Scientist: The target is a homeodomain phBC6A51-type domain-containing protein from Bacillaceae: MLSEKQLKLIELLISDEHTITEALAKVQVAKTTFYEWRKGQSKPGKEFNKAYEEALEFKVRESRKNIQQDVNSLLNELKKISTSSKNDNARVQAIKQLITYAELDPDFKQQLTINNGEEENKNKLLEMLKAKQEEKEGQ

The starting nanobody, numbered sequentially, is: QVQLAESGGGLVQPGGSLRLSCSASGGTSGINLYGWYRQAPGKQRELVASILKGPDDITNYADSVKGRFTISRDNVEKRVYLEMNNLKPEDTAVYYCNALRRGTEYWGQGTQVTVSS

This is the structural model for those sequences.
Amino acid sequence: MLSEKQLKLIELLISDEHTITEALAKVQVAKTTFYEWRKGQSKPGKEFNKAYEEALEFKVRESRKNIQQDVNSLLNELKKISTSSKNDNARVQAIKQLITYAELDPDFKQQLTINNGEEENKNKLLEMLKAKQEEKEGQ
Amino acid sequence: QVQLAESGGGLVQPGGSLRLSCSASGGTSGINLYGWYRQAPGKQRELVASILKGPDDITNYADSVKGRFTISRDNVEKRVYLEMNNLKPEDTAVYYCNALRRGTEYWGQGTQVTVSS
Repeated sequence: MLSEKQLKLIELLISDEHTITEALAKVQVAKTTFYEWRKGQSKPGKEFNKAYEEALEFKVRESRKNIQQDVNSLLNELKKISTSSKNDNARVQAIKQLITYAELDPDFKQQLTINNGEEENKNKLLEMLKAKQEEKEGQ
Repeated sequence: QVQLAESGGGLVQPGGSLRLSCSASGGTSGINLYGWYRQAPGKQRELVASILKGPDDITNYADSVKGRFTISRDNVEKRVYLEMNNLKPEDTAVYYCNALRRGTEYWGQGTQVTVSS
């Protein structure tokens, strides 16, 4: 069973608002006790380590997911400009930025999959991305 | 501000079951740990069960309730539950919902559970 102090310490550490020293002071756990837990040789230490590592991995995974969603939102706005702007220069600049980004992130190429709307523009963009990628690989 | 509200308490016979619910409202983003505590007359408040965010959530139980009580959460409805089975007279207490958000504790007002024949 995790103690109340162990649970509160894990919550503080995964909230990423305190250093280890600050979190230990706040829950009143000695550094020596914490490092004994981190060695993972005692039953309380093994339980603490397992819970802490699982919680930390989950937090990192969720943070990575949130960052990816932010980038995708910005890329969706560029896609809208590239297909729908009445300003020819804006469309060209948006297409150039999308191609530049696709060159840097191969996973983005798959996210440009055609779903609807302007079929001709989607096909044109896909052809441009394929040509760009083949050019890069020929180097 | 996080606000917690408990429900589901009441009077039940020994061996009976109750399900407590805790609804969370306000700024609930960032809550990583929920807990159920209880306080019997003349005793200190004690941790009964806790649930820490994880891939399969990380649950923790007091020895006195292990195997009889189950904590769970519903992130969509922002609720935390305590399923209490095989209740005993010694489970009689006020039960409190607790949440930790970035080191700050929030408490509900409590719900009475009475186990009596």

How does it sit?

Colleague: Every structure and outcome here is computed, not measured. The binder lies across two helical stretches. Its L33 and L52 cover the target's L7, I10 and E11, while K53 and P55 meet the target's F58. CDR3 runs along the target's K8, E11, S15 and E17. This design is our first incumbent, the one each mutant must beat.

Scientist: Do S to A at position 50, L to A at 52 and L to V at 100 improve binding?

Colleague: No, predicted binding falls sharply. In CDR2, S50 grazes the target's L7 and L52 rests against I10; L100, in CDR3, meets K8 and E11. Shrinking all three leaves no reliable pose, and their effects can't be separated.

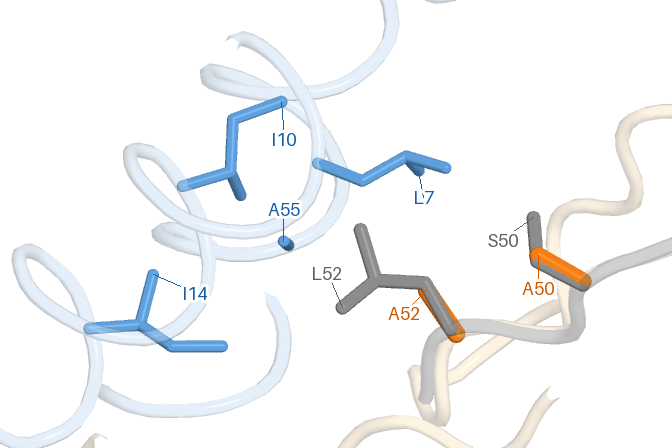
L to A at 52 and S to A at 50, overlaid on the earlier pose near target L7, I10, I14 and A55, with old side chains gray, new ones orange and target residues blue. These views use one predicted model apiece and draw its polar contacts as dashes; the description keeps to bonds found in a majority of the models.

Scientist: Is complex formation favoured by L to T at position 52 alone?

Colleague: Strongly disfavoured, the predictions say. Again no dependable pose emerges. Threonine is shorter and more polar, so it probably covers the target's hydrophobic I10 poorly.

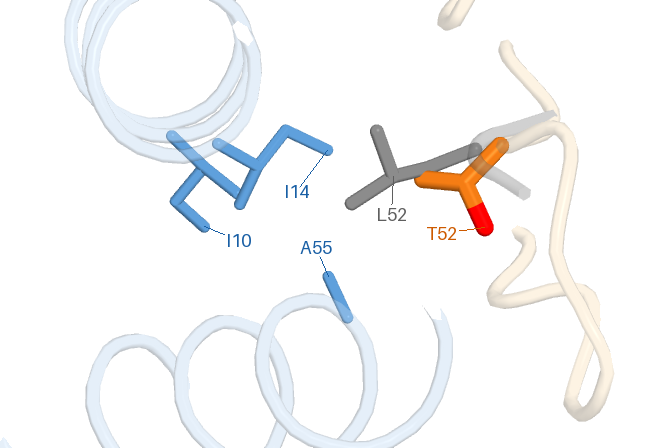
L to T at 52, overlaid on the earlier pose near target I10, I14 and A55.

Scientist: Is L to R at position 100 predicted to make a better binder?

Colleague: Yes, and it becomes the incumbent. Arginine keeps leucine's contacts with the target's K8 and E11 and adds a salt bridge to E11. That apparently outweighs bringing a positive charge near K8.

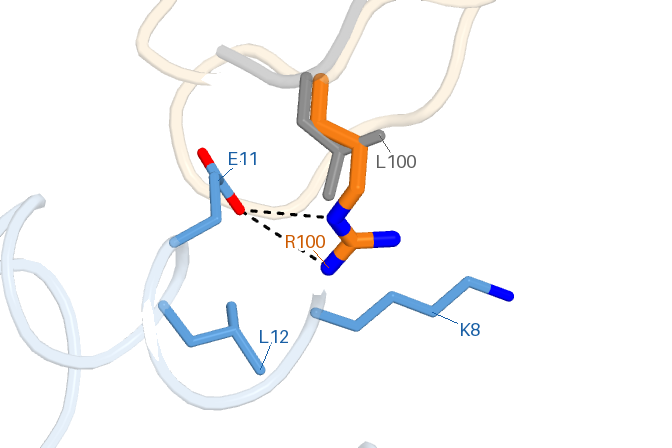
L to R at 100, near target K8, E11 and L12.

Scientist: Your verdict on G to S at position 54, P to F at 55 and R to S at 102?

Colleague: Predicted tighter, and all three carry forward. In CDR2, S54 makes only glancing contact. Where proline met the target's E54 and F58, the broader F55 ring spans E57, F58 and R61. In CDR3, S102 hydrogen-bonds to the target's E17 and, through backbone, to H18 as well as E11. Framework contacts with the target's N-terminus weaken, and no single mutation can take the credit.

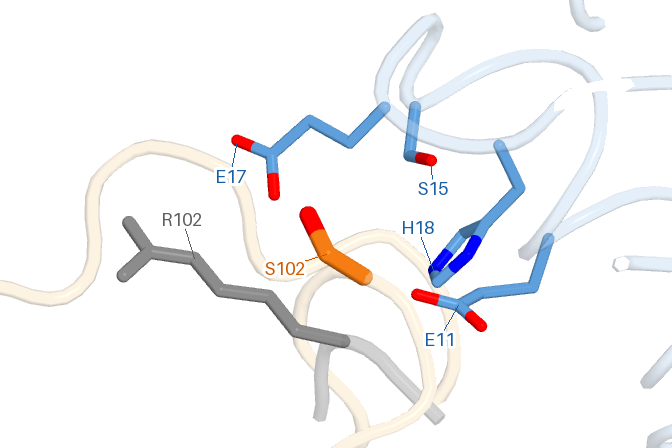
R to S at 102, near target E11, S15, E17 and H18.

Scientist: Does going back, R to L at position 100, help?

Colleague: No, predicted binding drops. Leucine still meets the target's K8 and E11 but cannot form the salt bridge. The binder's E105 pairs with K8, seemingly without compensating, so arginine stays.

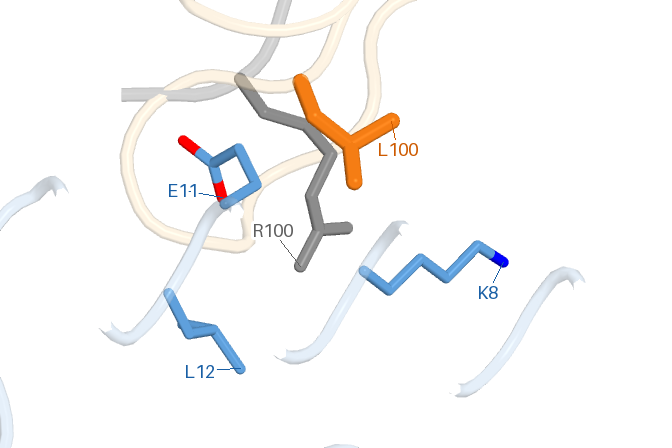
R to L at 100, near target K8, E11 and L12.

Scientist: Do L to Y at position 33, S to D at 54 and S to D at 102 favour the complex?

Colleague: They strongly disfavour it in the predictions, leaving no credible pose. Tyrosine may crowd CDR1's spot against the target's L7, K8 and E11, and the aspartates may repel its E54 and E17. Any could be responsible.

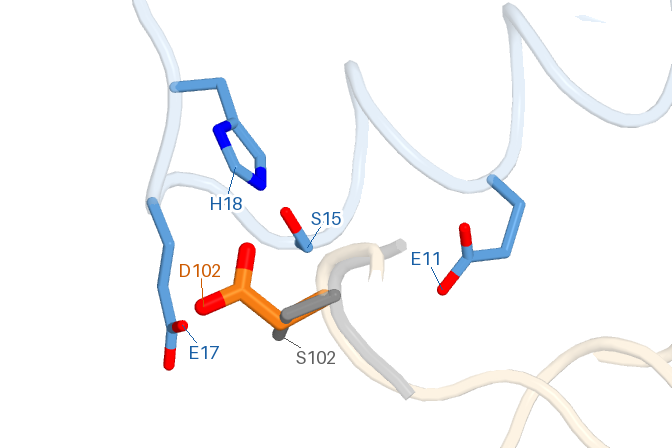
S to D at 102, overlaid on the earlier pose near target E11, S15, E17 and H18.

Scientist: Is S to V at position 54 the better binder?

Colleague: No, predicted far worse. Valine presses against the target's A55 and F58, which serine only brushes, while the binder's L52 loses contact with E11. The contacts hardly explain so large a drop; perhaps a branched side chain strains the loop.

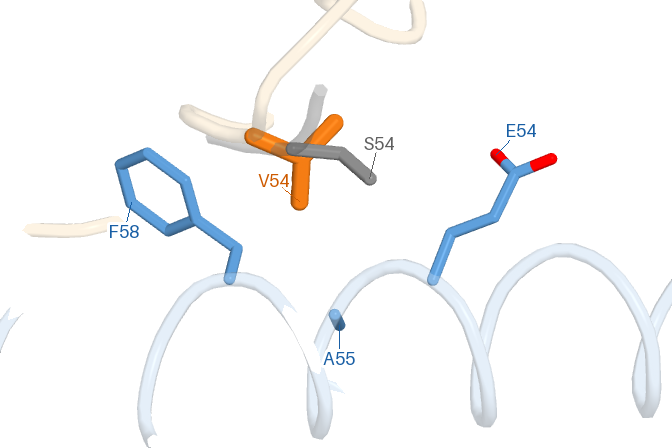
S to V at 54, near target E54, A55 and F58.

Scientist: L to F at position 52: tighter, looser or the same?

Colleague: About the same computationally, so leucine stays. The ring keeps the target's L7, I10 and E11 and also reaches I14 and A55. The site seems to need a sizeable hydrophobe without rewarding extra bulk.

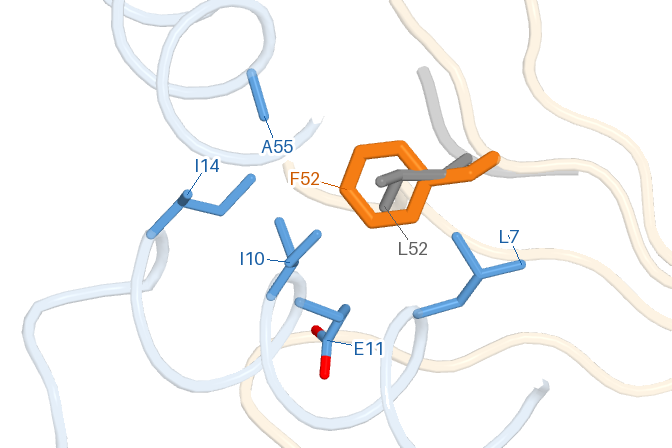
L to F at 52, near target L7, I10, E11, I14 and A55.

Scientist: Do R to G at position 100, R to K at 101 and S to D at 102 raise binding?

Colleague: No, it is predicted to fall. Glycine gives up the salt bridge and close contact with the target's K8 and E11. K101, like arginine, only skims E11. D102 loses the hydrogen bonds to the target's E17 and H18 and sets its negative charge beside E17. Positions 100 and 102 are both suspects.

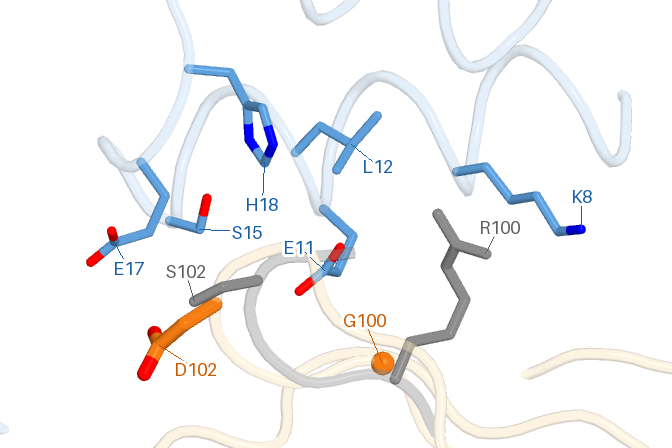
S to D at 102 and R to G at 100, near target K8, E11, E17 and H18.

Scientist: Is the complex favoured by G to R at position 30, F to R at 55 and R to D at 100?

Colleague: Heavily disfavoured, as modelled, with no trustworthy pose. G30, in CDR1, has no lasting contact to lose. But the ring against the target's F58 goes, and an acid replaces E11's positive partner. Either might do the damage.

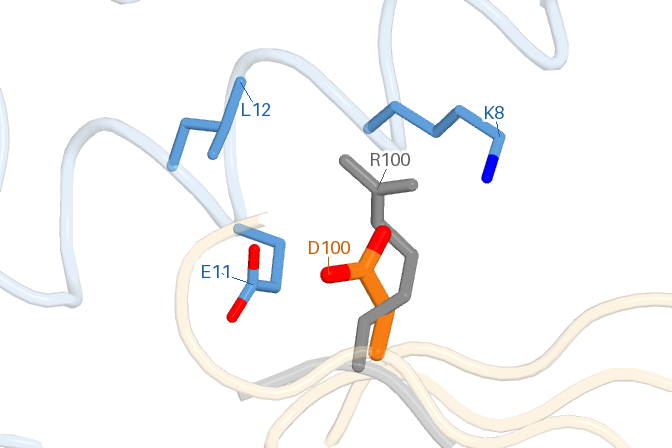
R to D at 100, near target K8, E11 and L12.

Scientist: Does L to I at position 33 give a better binder?

Colleague: No, predicted worse. Isoleucine keeps the target's L7 and E11 but loses K8. It is equally hydrophobic and branches closer to the backbone, so shape probably matters here.

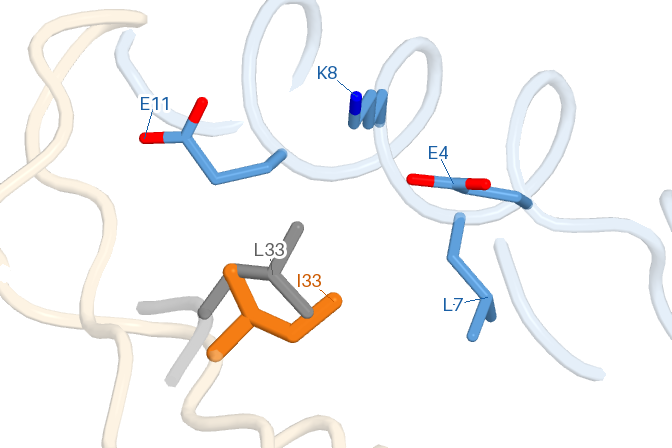
L to I at 33, near target E4, L7, K8 and E11.

Scientist: Your verdict on F to H at position 55?

Colleague: Predicted looser. Phenylalanine lies across the target's E57, F58 and R61, whereas histidine just grazes F58. A smaller, more polar ring seems a poor cover for this helix face.

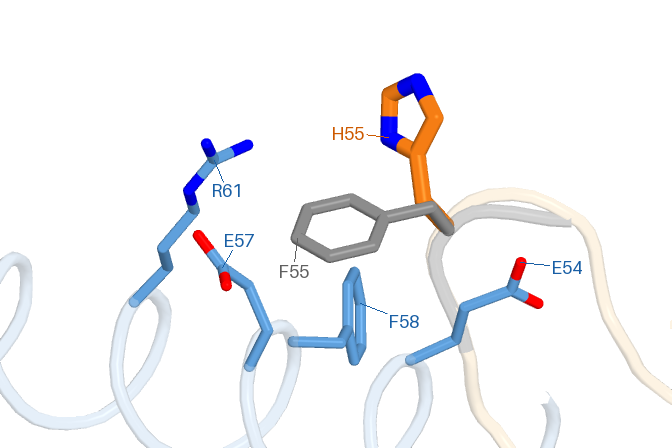
F to H at 55, near target E54, E57, F58 and R61.

Scientist: Do R to N at position 100, S to D at 102 and G to L at 103 improve binding?

Colleague: No, predicted binding plunges. N100 scarcely reaches the target's K8 and E11. D102 hydrogen-bonds to its S15 and H18 but faces E17's like charge. L103 meets its H18 and K26 but loses glycine's backbone hydrogen bond to E11. The new contacts apparently can't offset a weaker hold on E11.

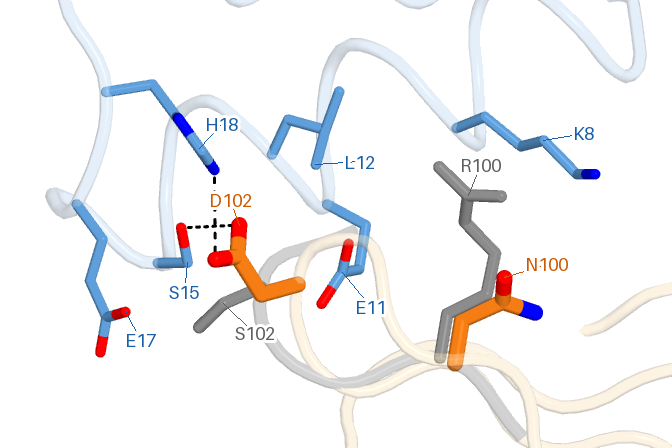
S to D at 102 and R to N at 100, near target K8, E11, S15, E17 and H18.

Scientist: Does R to K at position 101 alone favour or disfavour the complex?

Colleague: Neither, by prediction, so the incumbent stands. Both residues are positive and only skim the target's E11. That suggests lysine contributed little to the earlier triple mutant's decline.

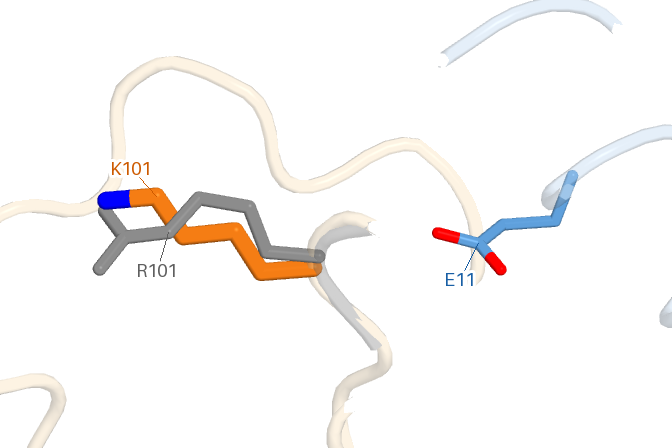
R to K at 101, near target E11.

Scientist: Is the mutant with G to R at position 30, N to S at 32 and S to A at 102 better?

Colleague: Yes, predicted better, and it takes over as incumbent. R30 gains a backbone hydrogen bond to the target's K59. Nearby, S32 only brushes the target's I14, which asparagine rested against. A102 loses serine's hydrogen bond to E17 but keeps the backbone bonds to the target's E11 and H18. The binder's N60 gains a hydrogen bond to E4, while R100 loses its salt bridge. The contacts don't single out a cause.

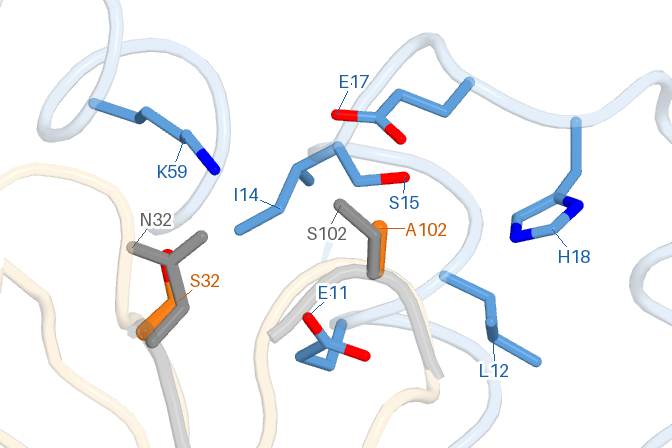
S to A at 102 and N to S at 32, near target E11, I14, E17, H18 and K59.

Scientist: F to S at position 55, R to L at 100 and A to R at 102: tighter or looser?

Colleague: Predicted far looser, with no convincing pose. Serine probably can't cover the target's F58, and leucine at 100 has already fared worse alone. Arginine adds bulk beside the target's E17 and H18, but its share is unclear.

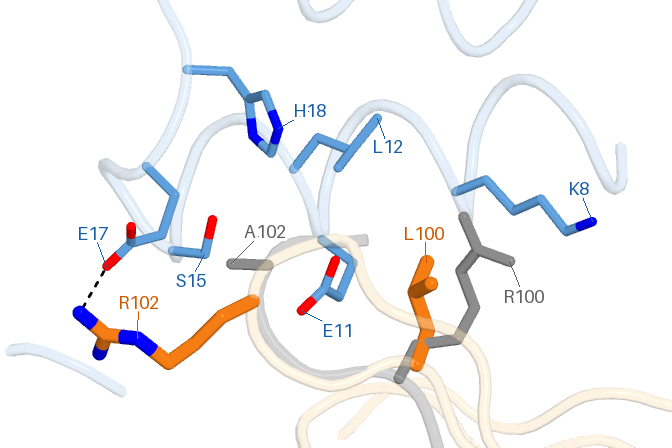
A to R at 102 and R to L at 100, near target K8, E11, E17 and H18.

Scientist: Do L to R at position 33, D to I at 57 and I to M at 58 help?

Colleague: No, predicted binding is much worse, and no pose holds up. Arginine puts a charge by the target's L7 and K8. In CDR2, D57 has no persistent contact, while flexible methionine replaces an isoleucine nestled against the target's L7 and A51. Blame can't be assigned.

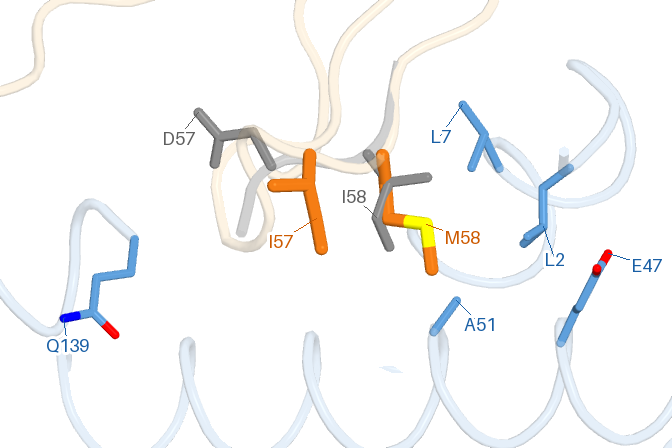
I to M at 58 and D to I at 57, overlaid on the earlier pose near target L2, L7, E47 and A51.

Scientist: Which design is best overall?

Colleague: The incumbent, with R30, S32, S54, F55, R100 and A102. It is predicted to bind far better than the start, with moderate confidence in the interface. Its sequence is: QVQLAESGGGLVQPGGSLRLSCSASGGTSRISLYGWYRQAPGKQRELVASILKSFDDITNYADSVKGRFTISRDNVEKRVYLEMNNLKPEDTAVYYCNARRAGTEYWGQGTQVTVSS

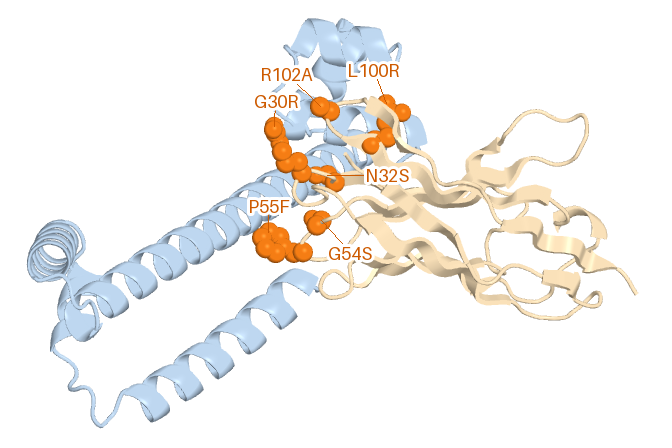
The final complex, target pale blue and binder pale orange, with side chains that differ from the start as orange spheres.

Scientist: What does this target want?

Colleague: The predictions favour hydrophobic cover for its L7 and I10: leucine at binder position 33, and leucine or phenylalanine at 52. They favour phenylalanine at 55 across the target's F58, next to a small residue at 54. Near the target's E11, they prefer arginine at 100, though its salt bridge doesn't always form. The best design also has small residues at 102 and 103, making backbone hydrogen bonds to the target's E11 and H18.

They argue against threonine at 52, valine at 54, isoleucine at 33, histidine at 55 and leucine at 100. Aspartate near the target's glutamates also looks unfavourable, though it appears only alongside other mutations.